# Swapping side chains on a minibinder for a thioredoxin-like fold protein

The target was a thioredoxin-like fold protein from leotiomyceta.

Target sequence: MFSMPRSLDVITLFHNPSLRSSIRALDLLKRASALAQESSSGMTFNDAEPNSETSSKNIPVPGNEFELEVTTKPPTEDQLNNIFDYLGATAAIPGKPSEIVQGARDREEAIRKVMADGSKFIRPVVVDWSNGKAVLGGNESLIIRMLKELPQ

Starting binder sequence: QLSEEERREIRIERNVALYRYRRALKQYKRELAKLKKKDPKKARKVRAYYSAELRYLQRLYYYYQYLLQ

Backbone model:
Amino acid sequence: MFSMPRSLDVITLFHNPSLRSSIRALDLLKRASALAQESSSGMTFNDAEPNSETSSKNIPVPGNEFELEVTTKPPTEDQLNNIFDYLGATAAIPGKPSEIVQGARDREEAIRKVMADGSKFIRPVVVDWSNGKAVLGGNESLIIRMLKELPQ
Amino acid sequence: QLSEEERREIRIERNVALYRYRRALKQYKRELAKLKKKDPKKARKVRAYYSAELRYLQRLYYYYQYLLQ
Repeated sequence: MFSMPRSLDVITLFHNPSLRSSIRALDLLKRASALAQESSSGMTFNDAEPNSETSSKNIPVPGNEFELEVTTKPPTEDQLNNIFDYLGATAAIPGKPSEIVQGARDREEAIRKVMADGSKFIRPVVVDWSNGKAVLGGNESLIIRMLKELPQ
Repeated sequence: QLSEEERREIRIERNVALYRYRRALKQYKRELAKLKKKDPKKARKVRAYYSAELRYLQRLYYYYQYLLQ
């Protein structure tokens, strides 16, 4: 009986380059990924020189390193099922399929719609695959919480 | 030979397997805590079910790790 080793977390942003909220989510995740790598290495003598007059929110130090994937491709059927599972497990009320897939009334319809037309998948969505978390709509507070909660 | 995209997809599947393993382990512990030696026959069934599930998920995780070598 052995515990399973820890694997590098993969966080996927299903990106919509046309939406400001998705662009902000991308920027947040890229900055957090870079910060996590610098913190892990312990070699942070040039802490960053943010030239972009950022009165921006404080970027959290993530709980651990992670691999960031950014894609404009729709999720696979299995990925979409996992996203539904993740949202259902964390909500007091199961997530509505129409918040994830345009016009969908249930999960089976949602999967059919996205497999037929990937544009029906509502972006942005951020997924932490190993910790079972998903954030809809680019909610930055929830993304920050996801990053802080990455286990060591 | 796996492309980088294929490798990333396998890393995602591996990480999903890890999540499912951890969730199954939590559910196993909760089910045993409910029983608290009240029902040893049911406790044996719970152990058998979760042992099989946990073993399957562990093998799946290591299979994906092997593909990533």

Nothing was measured at the bench; all structures and effects on binding were computed predictions.

## The first helix

The first mutant put tyrosine in place of the binder's Asn15 and asparagine in place of Tyr19. Asn15 had hydrogen-bonded to the target's Leu8 backbone and rested against Trp129 and Ser130, while Tyr19 had lain across the target's Tyr86, Ser130, Asn131 and Gly132. Predicted binding fell far below that of the starting design. No reliable bound arrangement emerged, and neither swap could be blamed separately.

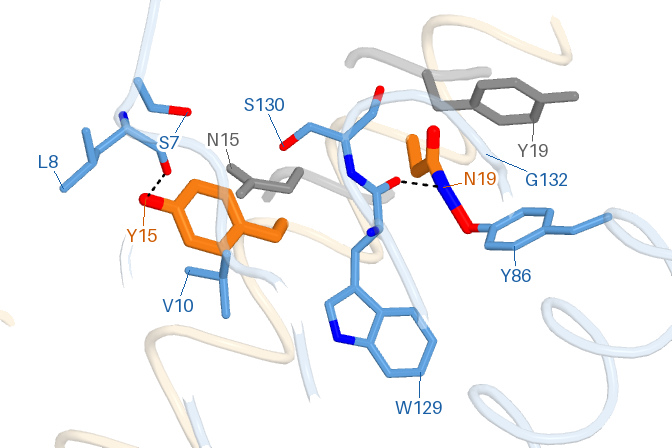
Tyrosine in place of Asn15 and asparagine in place of Tyr19, with old side chains gray, new ones orange, and target residues including Leu8, Tyr86 and Trp129 blue. Each close-up shows one of several predicted models, with close polar atoms joined by dashes; the text follows the consensus of the predictions, so the two can differ.

Glutamate in place of Arg11 changed a residue that had formed a salt bridge with the target's Glu67. The predicted effect was strongly negative. The binder could not be placed with confidence, probably because an attraction had become a repulsion between acids.

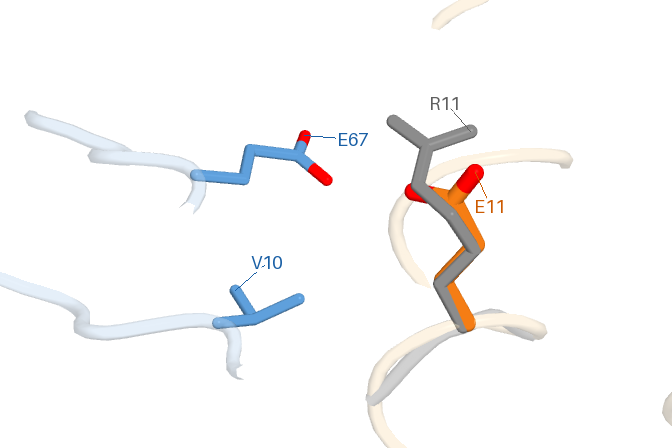
Glutamate in place of Arg11, overlaid on the earlier pose, beside target Val10 and Glu67.

Next came lysine in place of Asn15, the residue bonded to the target's Leu8 backbone. This mutant underperformed badly in silico. It had no convincing docked position, suggesting that a long, charged side chain fitted poorly beside the target's Trp129.

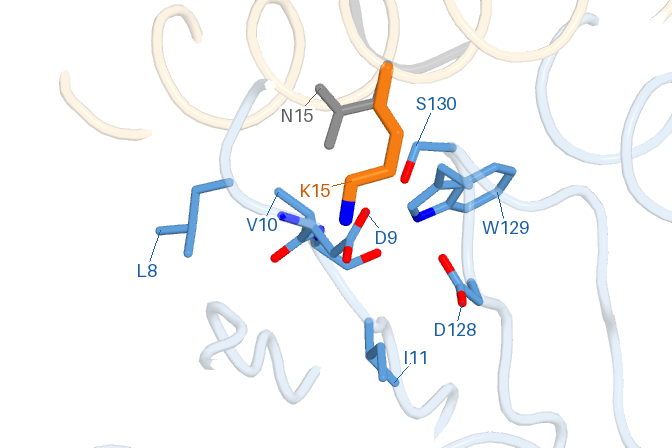
Lysine in place of Asn15, overlaid on the earlier pose, near target Leu8, Trp129 and Ser130.

Lysine in place of Arg11 again altered the partner of the target's Glu67. Predicted binding was essentially unchanged. Lys11 lay against Glu67 and kept the salt bridge, although the binder's Ile12 lost touch with target Val10. Set beside the glutamate result, this implied that positive charge mattered more than arginine's shape.

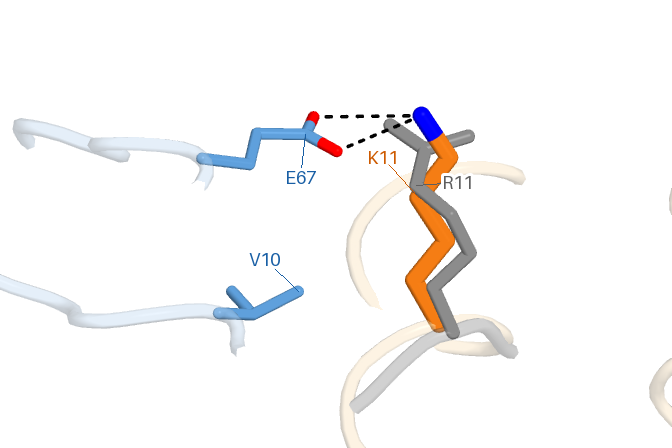
Lysine in place of Arg11, with target Val10 and Glu67.

Arginine in place of Tyr19 was paired with phenylalanine in place of Tyr21. Tyr19 had covered the target's Tyr86 and the loop around Asn131, and Tyr21 had touched the target's Met4. Predicted binding was sharply reduced. With no trustworthy complex to inspect, loss of the ring at position 19 was a plausible but unproven cause.

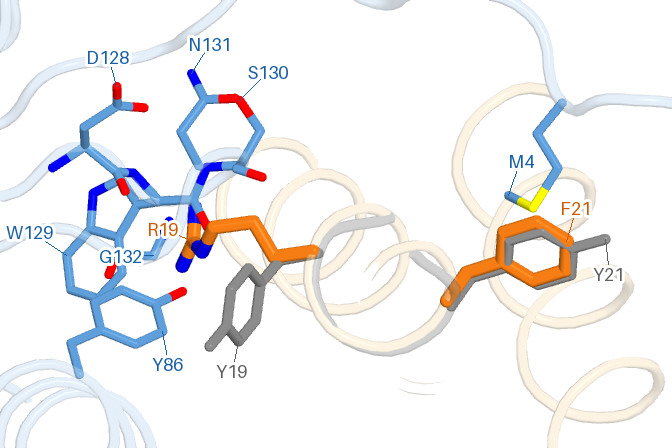
Arginine in place of Tyr19 and phenylalanine in place of Tyr21, overlaid on the earlier pose, near target Met4, Tyr86 and Asn131.

## The rim and the target's N-terminal loop

Histidine in place of Arg22 replaced a side chain that had only grazed the target's Arg6, Ser130 and Asn131. The predicted effect was neutral. His22 made no lasting contact, and the binder's Tyr61 lost its hydrogen bond to the target's Pro5 backbone. Apparently neither interaction had contributed much.

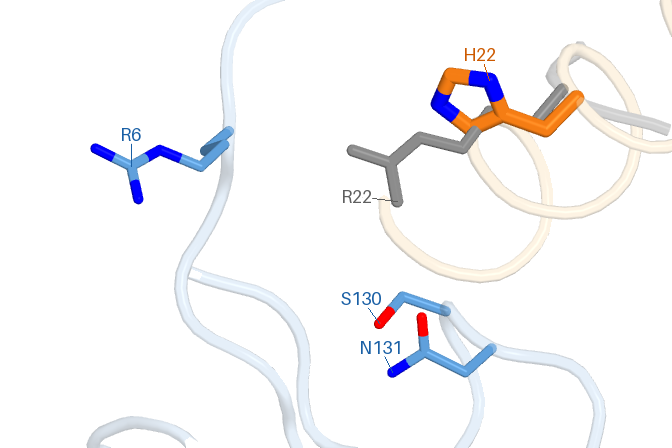
Histidine in place of Arg22, near target Arg6, Ser130 and Asn131.

Another mutant combined tryptophan in place of Glu5 with phenylalanine in place of Tyr62, on the second helix. Glu5 had formed a salt bridge with target Lys73, and Tyr62 had leaned on target Pro5. In silico, it roughly matched the starting design. Trp5 lay against Lys73 and Phe62 still met Pro5, so the hydroxyl seemed dispensable. A new hydrogen bond from binder Glu9 to target Gln79 may have helped offset the lost salt bridge.

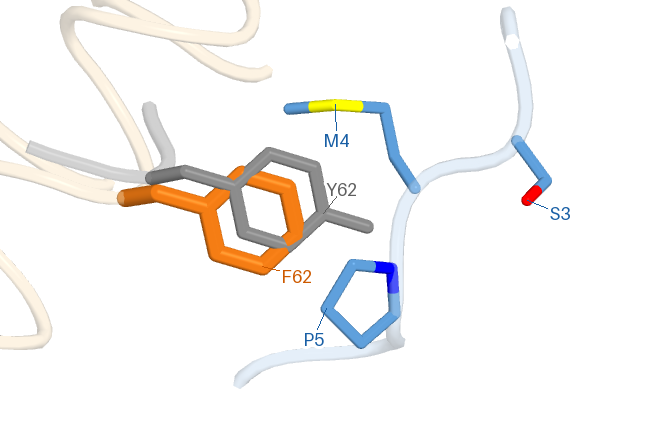
Phenylalanine in place of Tyr62, beside target Ser3, Met4 and Pro5.

Methionine in place of Ile12 came with serine in place of Tyr61. Ile12 had sat against the target's Val10 and Trp129; Tyr61 had covered the target's Met4 and Pro5, with hydrogen bonds to the Pro5 backbone and Ser7. Predicted binding dropped steeply, and the binder's placement became uncertain. Serine was probably too small to stand in for the ring, though the flexible methionine could also have hurt.

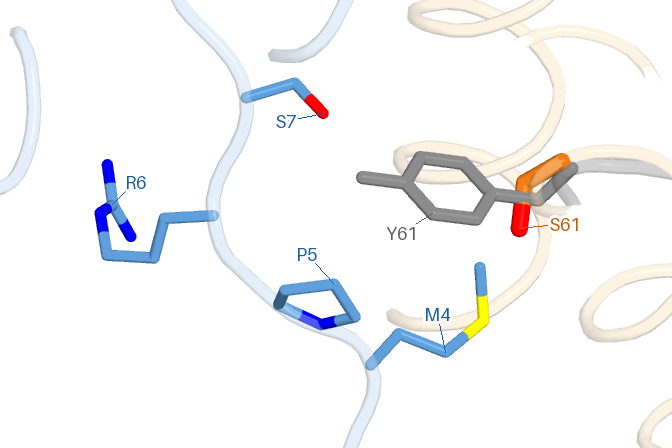
Serine in place of Tyr61, overlaid on the earlier pose, near target Met4, Pro5 and Ser7.

The starting sequence, still the best design so far, then received valine in place of Leu18 and phenylalanine in place of Tyr21. Both old residues had contacted the target's Met4. This mutant outperformed its parent in silico, and both swaps were carried forward. Val18 touched target Ser130, while Phe21 spread over target Phe2, Ser3 and Met4. Hydrogen bonds appeared from binder Arg22 to target Asn131 and from binder Gln58 to the target's Ser3 backbone, although some contacts elsewhere lapsed. A less polar ring may have suited the oily Phe2 and Met4, but neither swap was tested alone.

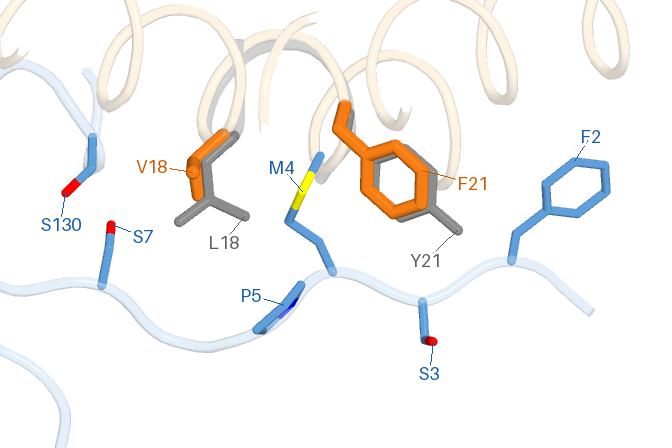
Phenylalanine in place of Tyr21 and valine in place of Leu18, with target Phe2, Ser3, Met4 and Ser130.

On that background, isoleucine in place of Phe21 accompanied phenylalanine in place of Gln58. Phe21 had spanned the target's Phe2 to Met4, and Gln58 had bonded to its Ser3 backbone. Predicted binding stayed about level, and the swaps were not kept. Ile21 met target Met4 and Pro5, and Phe58 touched Pro5 as the binder's Tyr62 let go of it. This loop seemed to accept more than one hydrophobic arrangement.

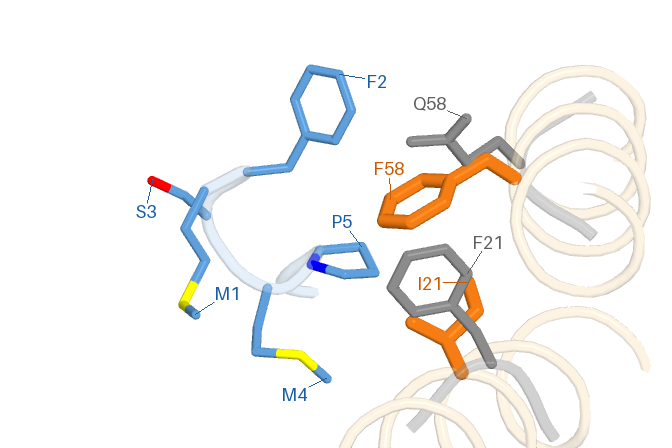
Isoleucine in place of Phe21 and phenylalanine in place of Gln58, near target Phe2, Met4 and Pro5.

Glutamate in place of Arg14 was tried with alanine in place of Tyr28. Arg14 had rested on the target's Ser7, whereas Tyr28 had no regular partner. The mutant performed much like the best design so far in silico and was set aside. Glu14 only brushed Ser7, and Ala28 made no consistent contact. Charge reversal was presumably easier here than at position 11 because Arg14 had no salt bridge to lose.

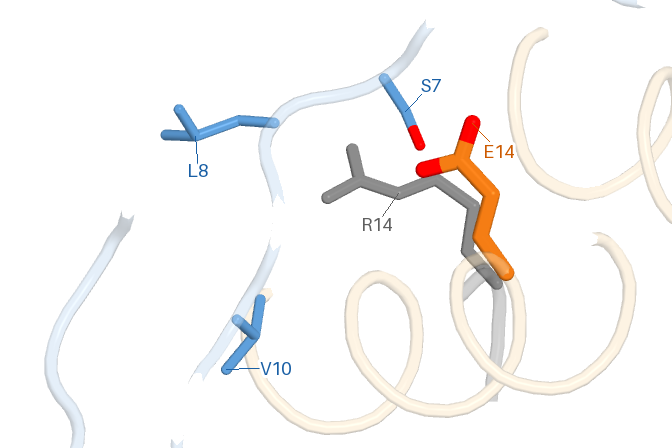
Glutamate in place of Arg14, beside target Ser7, Leu8 and Val10.

## Around the target's Leu8 and Trp129

Glutamine in place of Asn15 lengthened, by a single carbon, the side chain that had bonded to the target's Leu8 backbone and nestled against Val10, Trp129 and Ser130. Predicted binding was improved, making this the best design so far. Gln15 kept those contacts and added hydrogen bonds to target Ser7 and Ser130. The extra reach likely brought the same neutral amide within range of both serines.

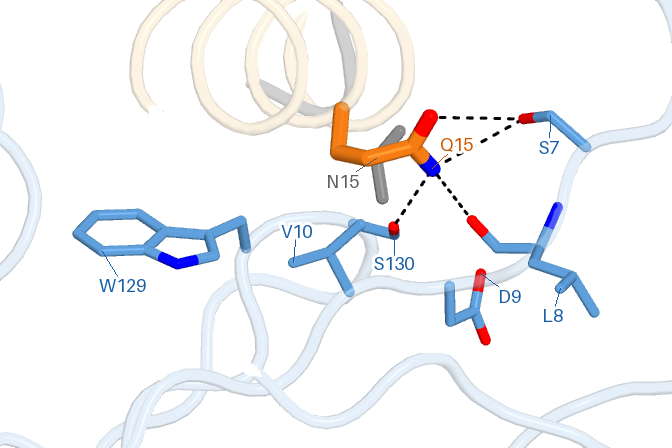
Glutamine in place of Asn15, among target Ser7, Leu8, Val10, Trp129 and Ser130.

Isoleucine in place of Tyr19 was coupled with glutamine in place of Arg55. Tyr19 had bridged the target's Tyr86 and its Ser130 to Gly132 stretch, while Arg55 had scarcely reached target Phe2. The predicted effect was severely negative, with no dependable bound structure. Every mutant lacking Tyr19 had fared this way, which pointed to a need for its broad ring, although each had also carried another swap.

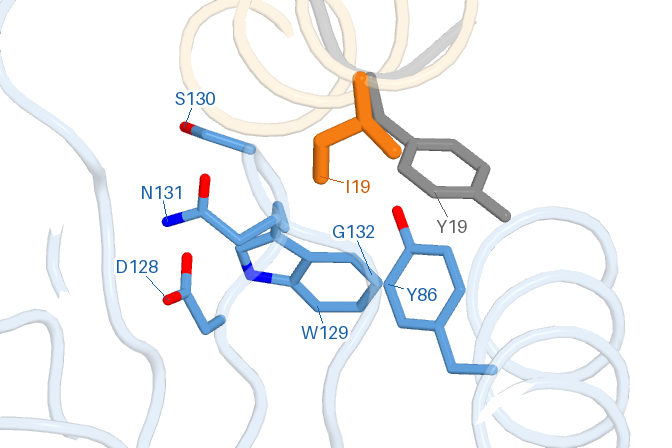
Isoleucine in place of Tyr19, overlaid on the earlier pose, near target Tyr86, Ser130, Asn131 and Gly132.

Histidine in place of Gln15 exchanged the amide that had bonded to the target's Ser7, Ser130 and Leu8 backbone for a ring. The mutant underperformed by a wide margin in silico. His15 still bonded to Leu8 and Ser130, but both it and the binder's Tyr61 lost hold of Ser7. A rigid ring may have been unable to satisfy all these partners, though the contact changes seemed modest for so large a drop.

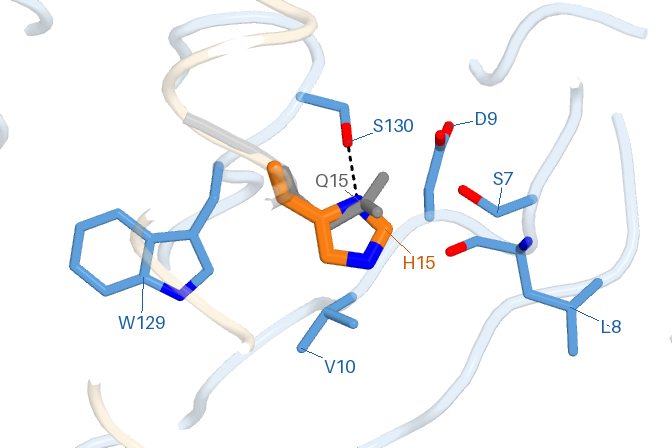
Histidine in place of Gln15, with target Ser7, Leu8, Asp9, Trp129 and Ser130.

Valine in place of Arg14 altered a residue that by then only skimmed the target's Ser7, Leu8 and Val10. Predicted binding was reduced. Val14 had no stable partner, and binder Tyr61 lost its hydrogen bond to Ser7. Since glutamate had been tolerated here on an earlier background, lost charge was a less likely cause than valine's short, branched shape, which favors helices less.

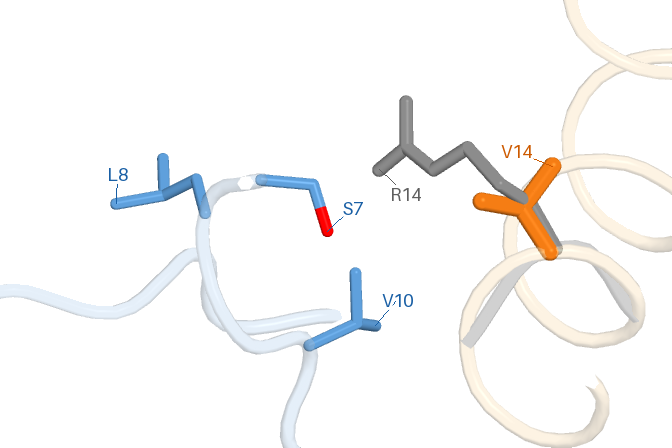
Valine in place of Arg14, near target Ser7, Leu8 and Val10.

Glutamine in place of Val16 arrived with serine in place of Val18. Val16 had pressed against the target's Asn82 and Trp129, while Val18 had only lightly met its Met4 and Ser7. The predicted effect was negative. Gln16 kept Trp129 but lost Asn82, Ser18 hardly reached Met4, and binder Arg22 no longer bonded to target Asn131. Making both positions polar may have loosened the packing, but their shares could not be separated.

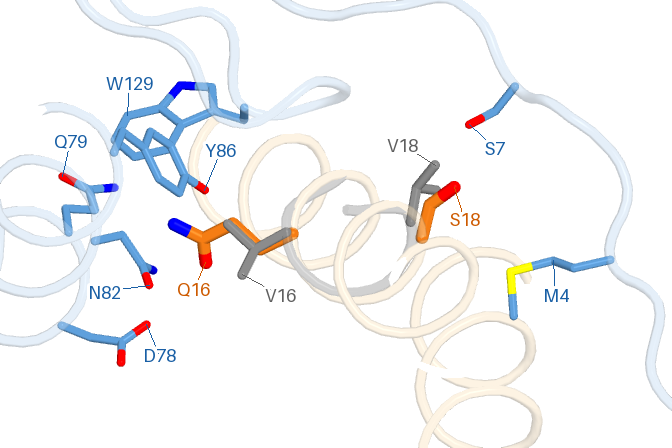
Glutamine in place of Val16 and serine in place of Val18, with target Met4, Asn82 and Trp129.

## Beside the target's Asn131 and Pro5

Lysine in place of Arg22 was combined with phenylalanine in place of Tyr61. Arg22 had hydrogen-bonded to target Asn131; Tyr61 had lain over target Met4, Pro5 and Ser7 and bonded to that serine. The mutant outperformed the best design so far in silico, and both swaps were kept. Lys22 preserved the bond to Asn131, and Phe61 retained the packing without the hydroxyl's bond. The ring therefore seemed the useful part of residue 61, but the contacts did not explain the gain, and neither swap could take sole credit.

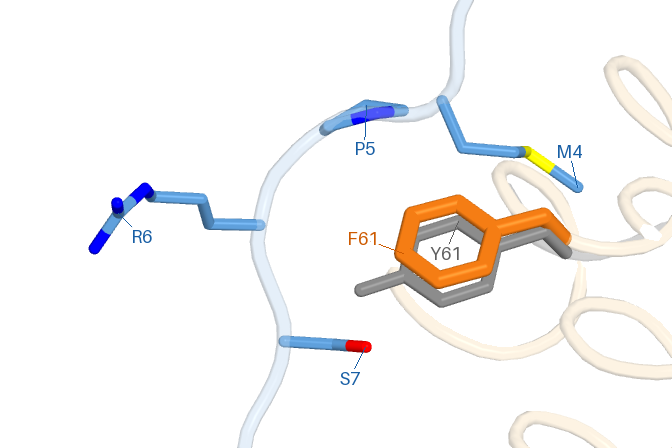
Phenylalanine in place of Tyr61, against target Met4, Pro5 and Ser7.

## The whole interface

That mutant was the best overall, with predicted binding far better than at the start and a confidently modelled interface. It carried glutamine in place of Asn15, valine in place of Leu18, phenylalanine in place of Tyr21, lysine in place of Arg22 and phenylalanine in place of Tyr61.

Final binder sequence: QLSEEERREIRIERQVAVYRFKRALKQYKRELAKLKKKDPKKARKVRAYYSAELRYLQRLFYYYQYLLQ

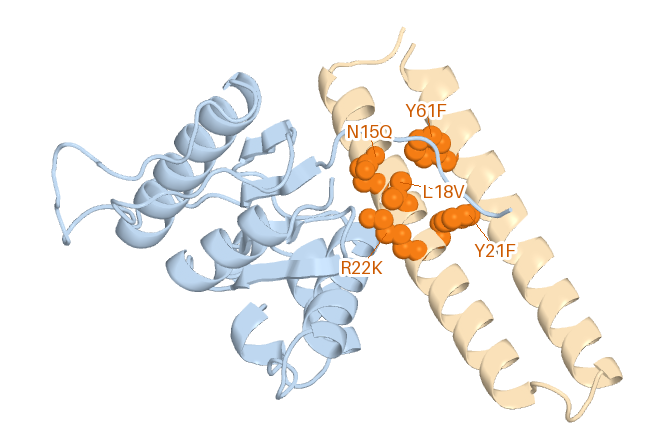
The final complex, with the target pale blue, the binder pale orange, and side chains that differ from the start as orange spheres.

The predictions favored a neutral amide at binder position 15, preferably glutamine, to reach the target's Leu8 backbone, Ser7 and Ser130. They favored arginine or lysine at 11, opposite target Glu67. Evidence from paired swaps supported tyrosine at 19, across target Tyr86 and the Asn131 loop, and compact hydrophobic residues at 12 and 16 against target Trp129. The target's N-terminal loop was suited by nonpolar surface at binder position 21 and rings at 61 and 62, with no need for hydroxyls. Binder positions 5, 22, 28 and 58 accepted the alternatives tried.

The changes to avoid, as predicted, were an acid at 11, a ring or a lysine at 15, and valine at 14. Less certainly, because they came in pairs, the predictions also argued against removing the ring at 19 or 61 and against making 16 and 18 polar together.